A phenylalanine on a strand of the target, a CdiI immunity protein domain-containing protein, sits where all three heavy-chain binding loops of the starting antibody Fv meet.

Target sequence: MDKTYLKDAYILSVYDYKDFEKSFLGEFLSGVVIDDETFRFRPFEQMVTSKIVSKSADEDKLEIYTHSESCYVIDADHKLIDISFVELVVMRAGAYSVDRVLEMREQLKSQNKSH

Starting Fv: VH: QVQLPESGPRLVKPSETLSLTCSVSGESISSDDYQWTWIRQHPGKGLEWIGNINRKGDAAYSPSLKTRLTISIDTSKNQFYLRLNSATAADTAVYYCARLEVLDPEYSSYTVYIDVWGQGTTVTVSS VL: DIVMTQSPLSLPVTPGEPASISCRSSQSLVDSAGRNILDWYLQKPGQSPQLLIYLASNRASGVPDRFSGSGSGTYFTLKISRVEAEDVGVYYCMQSRFYQDTFGQGTKVEIK

Computed backbone of the complex, before any changes:
Amino acid sequence: MDKTYLKDAYILSVYDYKDFEKSFLGEFLSGVVIDDETFRFRPFEQMVTSKIVSKSADEDKLEIYTHSESCYVIDADHKLIDISFVELVVMRAGAYSVDRVLEMREQLKSQNKSH
Amino acid sequence: QVQLPESGPRLVKPSETLSLTCSVSGESISSDDYQWTWIRQHPGKGLEWIGNINRKGDAAYSPSLKTRLTISIDTSKNQFYLRLNSATAADTAVYYCARLEVLDPEYSSYTVYIDVWGQGTTVTVSS
Amino acid sequence: DIVMTQSPLSLPVTPGEPASISCRSSQSLVDSAGRNILDWYLQKPGQSPQLLIYLASNRASGVPDRFSGSGSGTYFTLKISRVEAEDVGVYYCMQSRFYQDTFGQGTKVEIK
Repeated sequence: MDKTYLKDAYILSVYDYKDFEKSFLGEFLSGVVIDDETFRFRPFEQMVTSKIVSKSADEDKLEIYTHSESCYVIDADHKLIDISFVELVVMRAGAYSVDRVLEMREQLKSQNKSH
Repeated sequence: QVQLPESGPRLVKPSETLSLTCSVSGESISSDDYQWTWIRQHPGKGLEWIGNINRKGDAAYSPSLKTRLTISIDTSKNQFYLRLNSATAADTAVYYCARLEVLDPEYSSYTVYIDVWGQGTTVTVSS
Repeated sequence: DIVMTQSPLSLPVTPGEPASISCRSSQSLVDSAGRNILDWYLQKPGQSPQLLIYLASNRASGVPDRFSGSGSGTYFTLKISRVEAEDVGVYYCMQSRFYQDTFGQGTKVEIK
């Protein structure tokens, strides 16, 4: 199976906040493309995958299988984060990294404090 | 004006390492506006992409070369490098370094194209 | 693999006449922003390549307006409205939409 290799990887736990309820939408993968056997991505492209379906360990790597039937390879020392569905939509629309989304989150907190 | 002279040995023996330097002048190699690339052209043939490197030292490699290929960057010398191990006669080519202009570098989504080419250097792999 | 196919591979021209070169990709070169990630280069005899057109239709700085690019998706065209003697050389299309940057085979333009 052809694979895409990512660095700076985060496994995203995505939640939707609707009508005072929090619902889990699934796990997604964010990272930077460093190699791609699928001919889908540019070098160093920032991306977010479709929903994670399964994970498989292989030595010091983790193979991530997604709903779109793609395989991604990341380092075992990847990061984890919770994000909102709105943040996921923003990440996809702008191809933003998690770090950029966290900066936006902090900027919004500062603006709302000026009440 | 930006210039990208390539330098290194013109003759390499089979099984030895082909090593080239691209010296960037007139521009900082560490600018977010640019990435850097190596392209080669075999005698009488078209252009072939070798690989890219960004200012952070992340490198991308042609699948056909990746097992023998290292691209690196030294921002303090304003240079980036090509090393191709275990050279064979099939590696005889003109080697170009080139600059990729990055559109919208402040956003995660960006596009690149080659806007400046070096003059090229001929490397012959022969006994 | 992404295959870039140029046509014709050899193009003899008469100065003052128009010329047209096509480039076809095996996959769409449109990105998420709607841009066509296809560039054109000219390599004049004995010279390194130079950029003519980027993103399918934008002329690079200093390129005469007799050069124009068009097309979308999988099919692209470079046109020279009136060929001049200095336009001889090999023309290449290149895609950088996907990981492995890929050139077409080249189109050699020469005077009849």

That residue is Phe44. Binder residues are marked HC (heavy chain) or LC (light chain) and numbered sequentially along each chain; unmarked residues belong to the target. All structures and binding outcomes here come from computation, not measurement. Each design edits the template, the best sequence so far.

## Design 1

HC Ala60Val enlarges a CDR-H2 residue that rests against Pro43 and Phe44. The edit is predicted to weaken binding. No reliable pose emerges, but a branched side chain may crowd a spot that a methyl group fits.

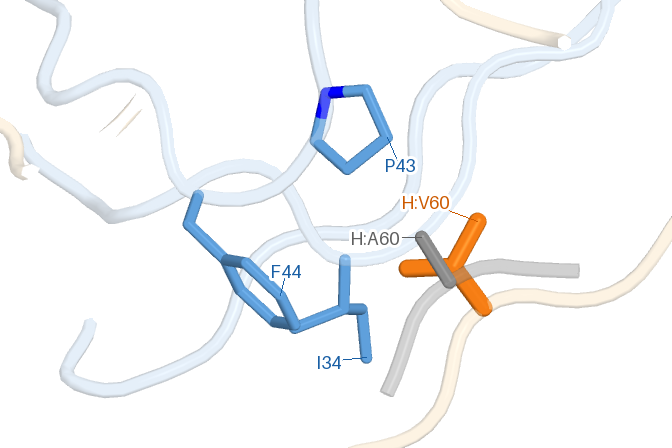
HC Ala60Val near Pro43 and Phe44, with the old side chain gray, the new one orange and target residues blue. In every panel, a dashed line is a polar contact in that particular model; the text follows the consensus of the predictions, so the two can differ.

## Design 2

In HC Ser108Asp/LC Tyr99Arg, the original CDR-H3 serine touches Gln46 and hydrogen-bonds to the Ala95 backbone. The CDR-L3 tyrosine lies against Ile34, Asp35, Asp36 and Pro43, and hydrogen-bonds to the Ile34 and Phe41 backbones. Predicted binding weakens. The complex is too uncertain to interpret, so either edit could be responsible.

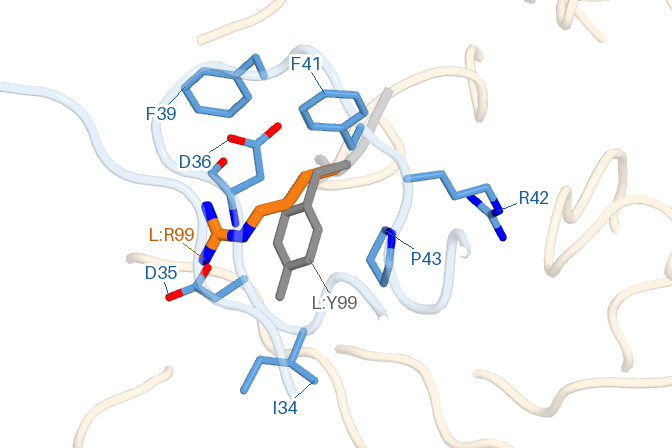
LC Tyr99Arg beside Ile34, Asp35, Asp36 and Pro43.

## Design 3

HC Tyr110Thr/LC Tyr99Asn replaces the same LC tyrosine and a CDR-H3 tyrosine that touches Phe44 and makes hydrogen bonds along Arg42 to Phe44. The pair is predicted to weaken binding and yields no dependable pose. Shrinking both rings may give up too much contact surface.

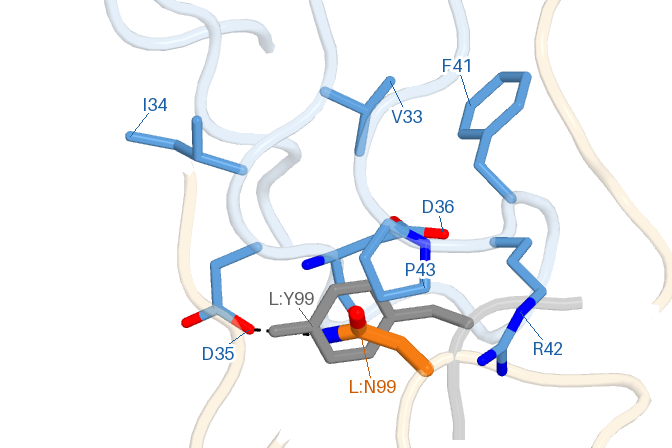
LC Tyr99Asn with Ile34, Asp35, Phe41 and Pro43.

## Design 4

HC Asp58Ser/HC Ser108Lys changes the serine beside Gln46 and Ala95, plus a CDR-H2 aspartate that touches Phe44 and forms a salt bridge with Lys7. Binding is expected to weaken. The pose is unresolved; the missing charge pair and the long lysine are both possible causes.

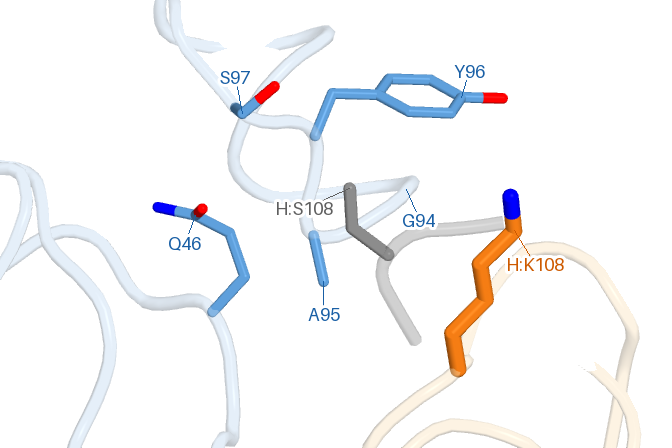
HC Ser108Lys laid onto the template's pose, near Gln46 and Ala95.

## Design 5

HC Asp58Asn alone swaps the partner of Lys7 for a neutral amide. This is predicted to weaken binding. New contacts cannot be assigned, but asparagine plausibly gives up the salt bridge without offering extra surface in return.

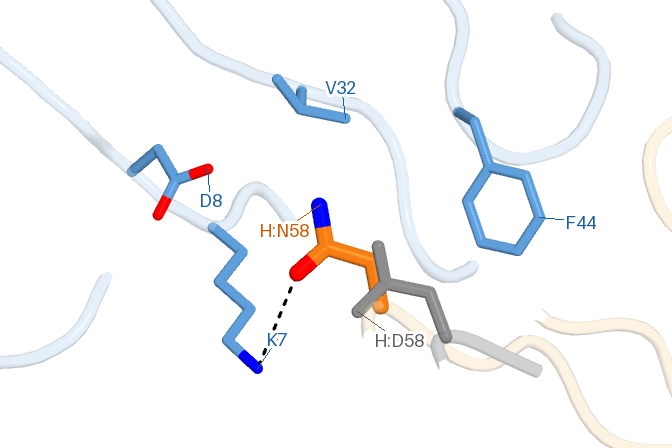
HC Asp58Asn near Lys7, Asp8 and Phe44.

## Design 6

LC Ser96Glu/LC Arg97Asp makes CDR-L3 more acidic. Both original residues graze Arg42, and the LC arginine also brushes Arg40, Phe41 and Glu45. Modelled binding weakens, and there is no trustworthy structure to explain why. Nearby target arginines evidently do not guarantee a benefit from added acids.

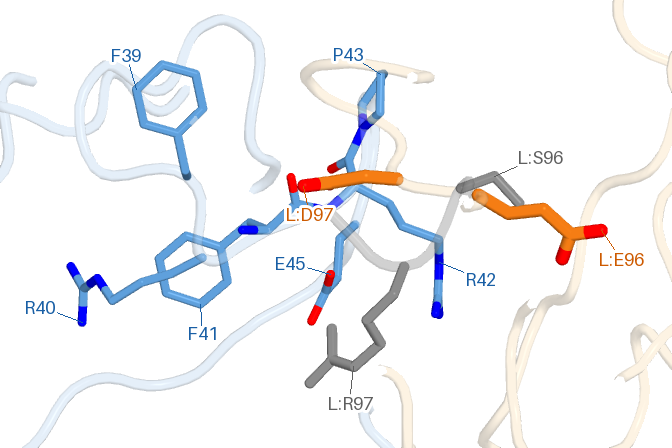
LC Ser96Glu/LC Arg97Asp laid onto the template's pose, near Arg40, Arg42 and Glu45.

## Design 7

HC Asp58Ile/LC Gln100Pro replaces the Lys7 partner and a CDR-L3 glutamine lying against Phe39. Together the edits are predicted to weaken binding. Without a settled pose, a lost salt bridge or a loop strained by proline remains conjecture.

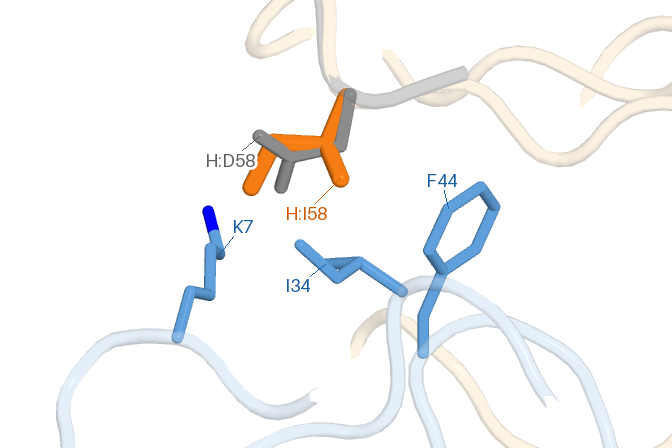
HC Asp58Ile laid onto the template's pose, with Lys7, Ile34 and Phe44.

## Design 8

HC Ala59Gly/LC Ser96Gln alters a CDR-H2 alanine that skims Ile34 and Phe44, and the serine that grazes Arg42. Predicted binding is essentially unchanged, so the starting Fv remains the template.

The LC Gln96 backbone hydrogen-bonds to Arg42, while HC Tyr107 loses contact with the target's Tyr96 and HC Tyr110 lets go of Phe44. Gains and losses may cancel.

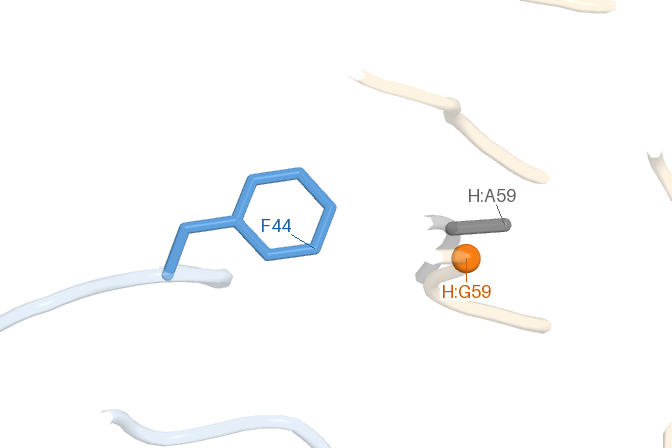
HC Ala59Gly beside Phe44.

## Design 9

HC Asn52Ile changes a CDR-H2 residue that only just reaches Pro43 and Phe44. The edit is predicted to strengthen binding greatly, and this design becomes the template.

Isoleucine settles against both rings, whose nonpolar faces probably suit a hydrocarbon better than an amide that is costly to bury. Elsewhere, LC Asp101 gains a salt bridge with Arg42, HC Ser108 leaves Gln46, and HC Tyr110 loses its hydrogen bonds to Arg42 and Phe44.

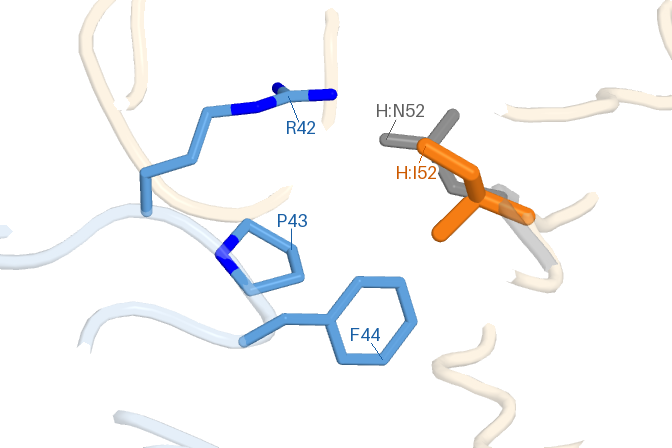
HC Asn52Ile with Arg42, Pro43 and Phe44.

## Design 10

HC Asp58Tyr/LC Phe98Tyr replaces the aspartate beside Lys7 and Phe44, and a CDR-L3 phenylalanine touching Phe39 and Arg40. Predicted binding strengthens, and both edits enter the template.

HC Tyr58 lies against Lys7, Asp8 and Phe44 and hydrogen-bonds to Asp8. LC Tyr98 keeps Arg40 but slips off Phe39. The ring and hydroxyl of HC Tyr58 may more than repay the lost salt bridge, though neither edit is tested alone.

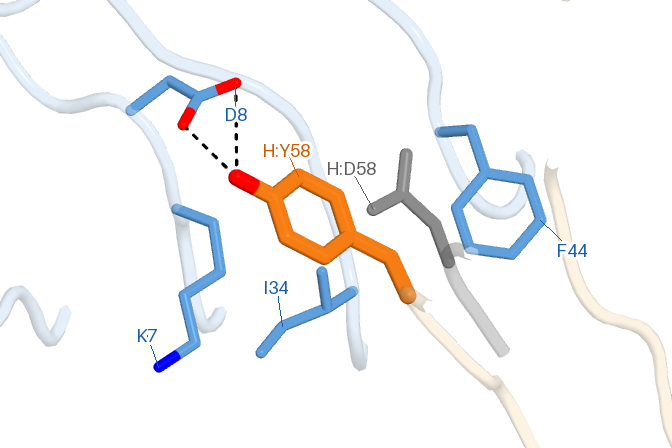
HC Asp58Tyr near Lys7, Asp8 and Phe44.

## Design 11

HC Ser109Asp adds charge at a CDR-H3 position with no consistent target contact. Binding is predicted to stay about level, and the edit is not kept. LC Ile2 regains contact with Phe39, but the aspartate finds no lasting partner, which may be why it matters little.

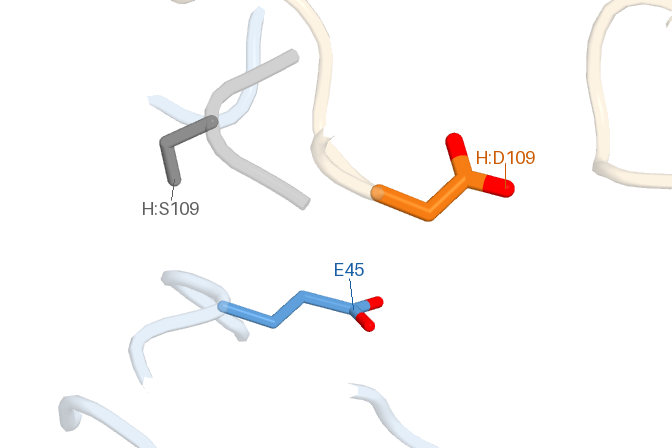
HC Ser109Asp near Glu45, with the template laid onto the new pose.

## Design 12

LC Asp101Pro removes the CDR-L3 carboxylate paired with Arg42. It is predicted to weaken binding, so the template stands.

Proline makes no stable contact, and Arg42 also loses its packing with HC Val112 and its hydrogen bond to the LC Ser96 backbone. HC Tyr110 recovers hydrogen bonds and LC Ile2 touches Phe39, apparently without compensating. The salt bridge likely helps hold Arg42 between the chains.

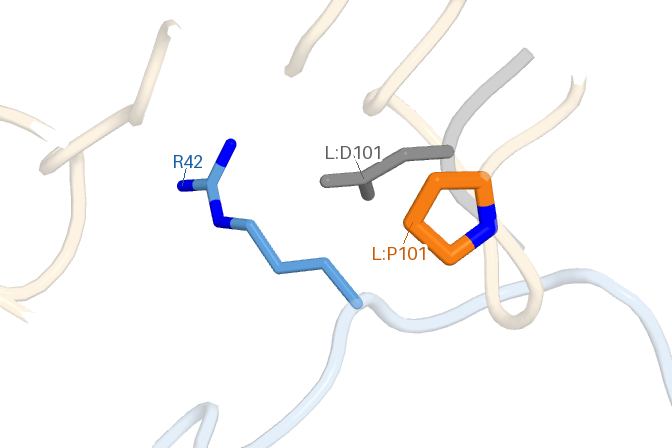
LC Asp101Pro beside Arg42.

## Design 13

In HC Tyr110Pro/LC Tyr99His, the outgoing HC tyrosine touches Arg42 and Glu45. The LC tyrosine touches Asp35 and Pro43 and pairs backbones with Phe41. The combination is predicted to strengthen binding and becomes the template.

LC His99 keeps those contacts, reaches Asp36 and hydrogen-bonds to Asp35. HC Pro110 rests against Glu45, and HC Ser108 gains a backbone-to-backbone hydrogen bond with Gln46. LC Ile2 returns to Phe39, while HC Ala60 leaves Phe44. Histidine plausibly suits the acidic patch as a ring that donates hydrogen bonds, and proline may steady CDR-H3, but their contributions cannot be separated.

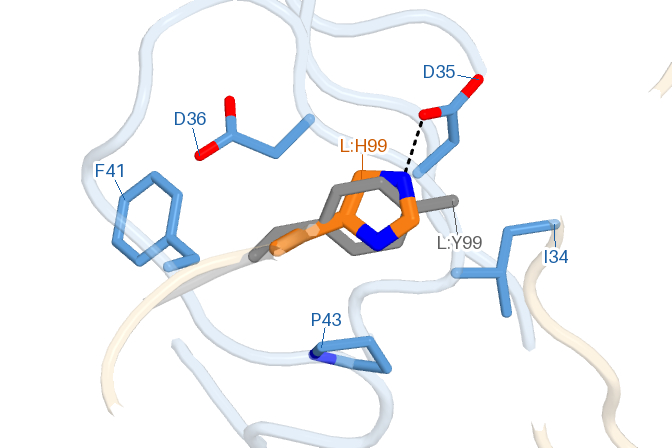
LC Tyr99His with Asp35, Asp36, Phe41 and Pro43.

## Design 14

HC Ser108Arg/LC Tyr98Glu replaces the serine against Gln46 and Ala95 and the tyrosine now touching both Phe39 and Arg40. Predicted binding weakens sharply, and both edits are dropped.

HC Arg108 retains only Ala95, and LC Glu98 merely skims the target. HC Pro110 loses Glu45, and LC Ile2 and LC Gln27 lose Phe39. New contacts, a salt bridge from HC Lys56 to Asp8 and HC Pro63 against Phe39, suggest a shifted pose. Lost aromatic packing, the bulky arginine, or both may be responsible.

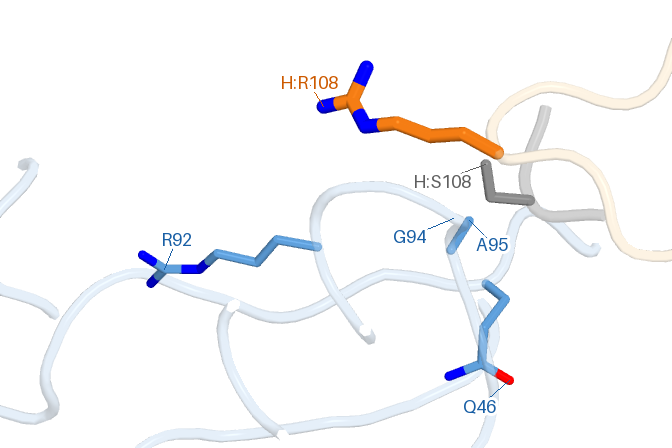
HC Ser108Arg near Gln46, Arg92 and Ala95.

## Design 15

HC Ser108His changes only the serine that touches Ala95 and pairs backbones with Gln46. Predicted binding holds about steady, and the template is retained. Histidine just brushes Gly94 and Ala95, suggesting that the Gln46 bond is dispensable.

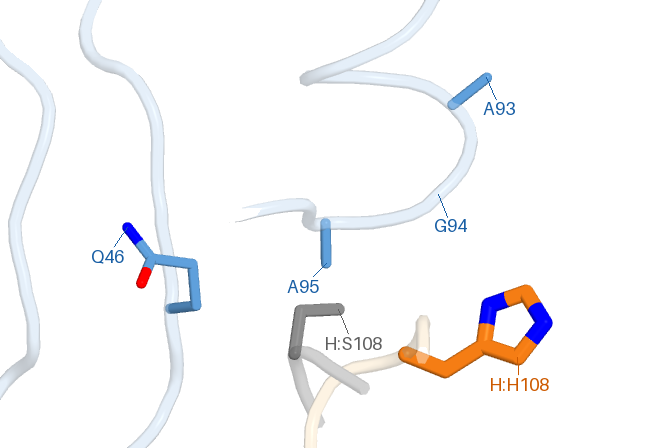
HC Ser108His with Gln46, Gly94 and Ala95.

## The final template

Design 13 is the best overall, carrying HC Asn52Ile/HC Asp58Tyr/HC Tyr110Pro/LC Phe98Tyr/LC Tyr99His. It is predicted to bind far more strongly than the starting Fv, with moderate confidence in the modelled interface.

Final Fv: VH: QVQLPESGPRLVKPSETLSLTCSVSGESISSDDYQWTWIRQHPGKGLEWIGIINRKGYAAYSPSLKTRLTISIDTSKNQFYLRLNSATAADTAVYYCARLEVLDPEYSSPTVYIDVWGQGTTVTVSS VL: DIVMTQSPLSLPVTPGEPASISCRSSQSLVDSAGRNILDWYLQKPGQSPQLLIYLASNRASGVPDRFSGSGSGTYFTLKISRVEAEDVGVYYCMQSRYHQDTFGQGTKVEIK

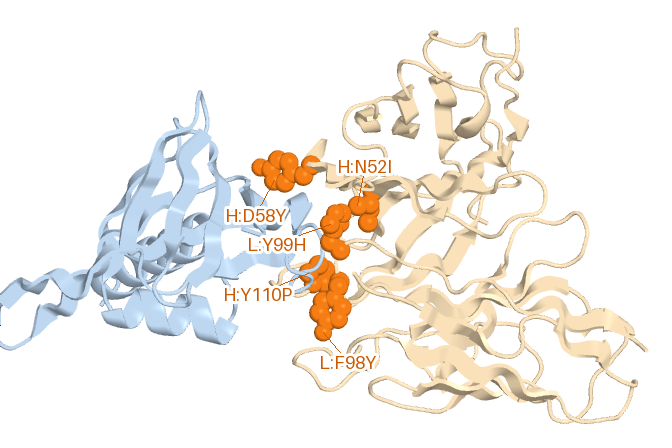
The final complex, with the target pale blue, the binder pale orange and side chains that differ from the start as orange spheres.

## What the predictions favor

The clearest preference is for nonpolar cover over Pro43 and Phe44, supplied by isoleucine at HC 52. The predictions also favor a small alanine at HC 60 and an acid at LC 101 to pair with Arg42.

Evidence from paired edits favors rings that can hydrogen-bond to the target's acids: tyrosine at HC 58 for Asp8 and histidine at LC 99 for Asp35. It likewise supports proline at HC 110 and an aromatic residue at LC 98 against Phe39 and Arg40. HC 108 tolerates histidine and HC 109 aspartate, without predicted gain.

The single edits to avoid are valine at HC 60, asparagine at HC 58 and proline at LC 101. Charged residues at HC 108, acids at LC 96 to 98, and arginine or asparagine at LC 99 also look unfavorable, although each is tested only alongside another edit.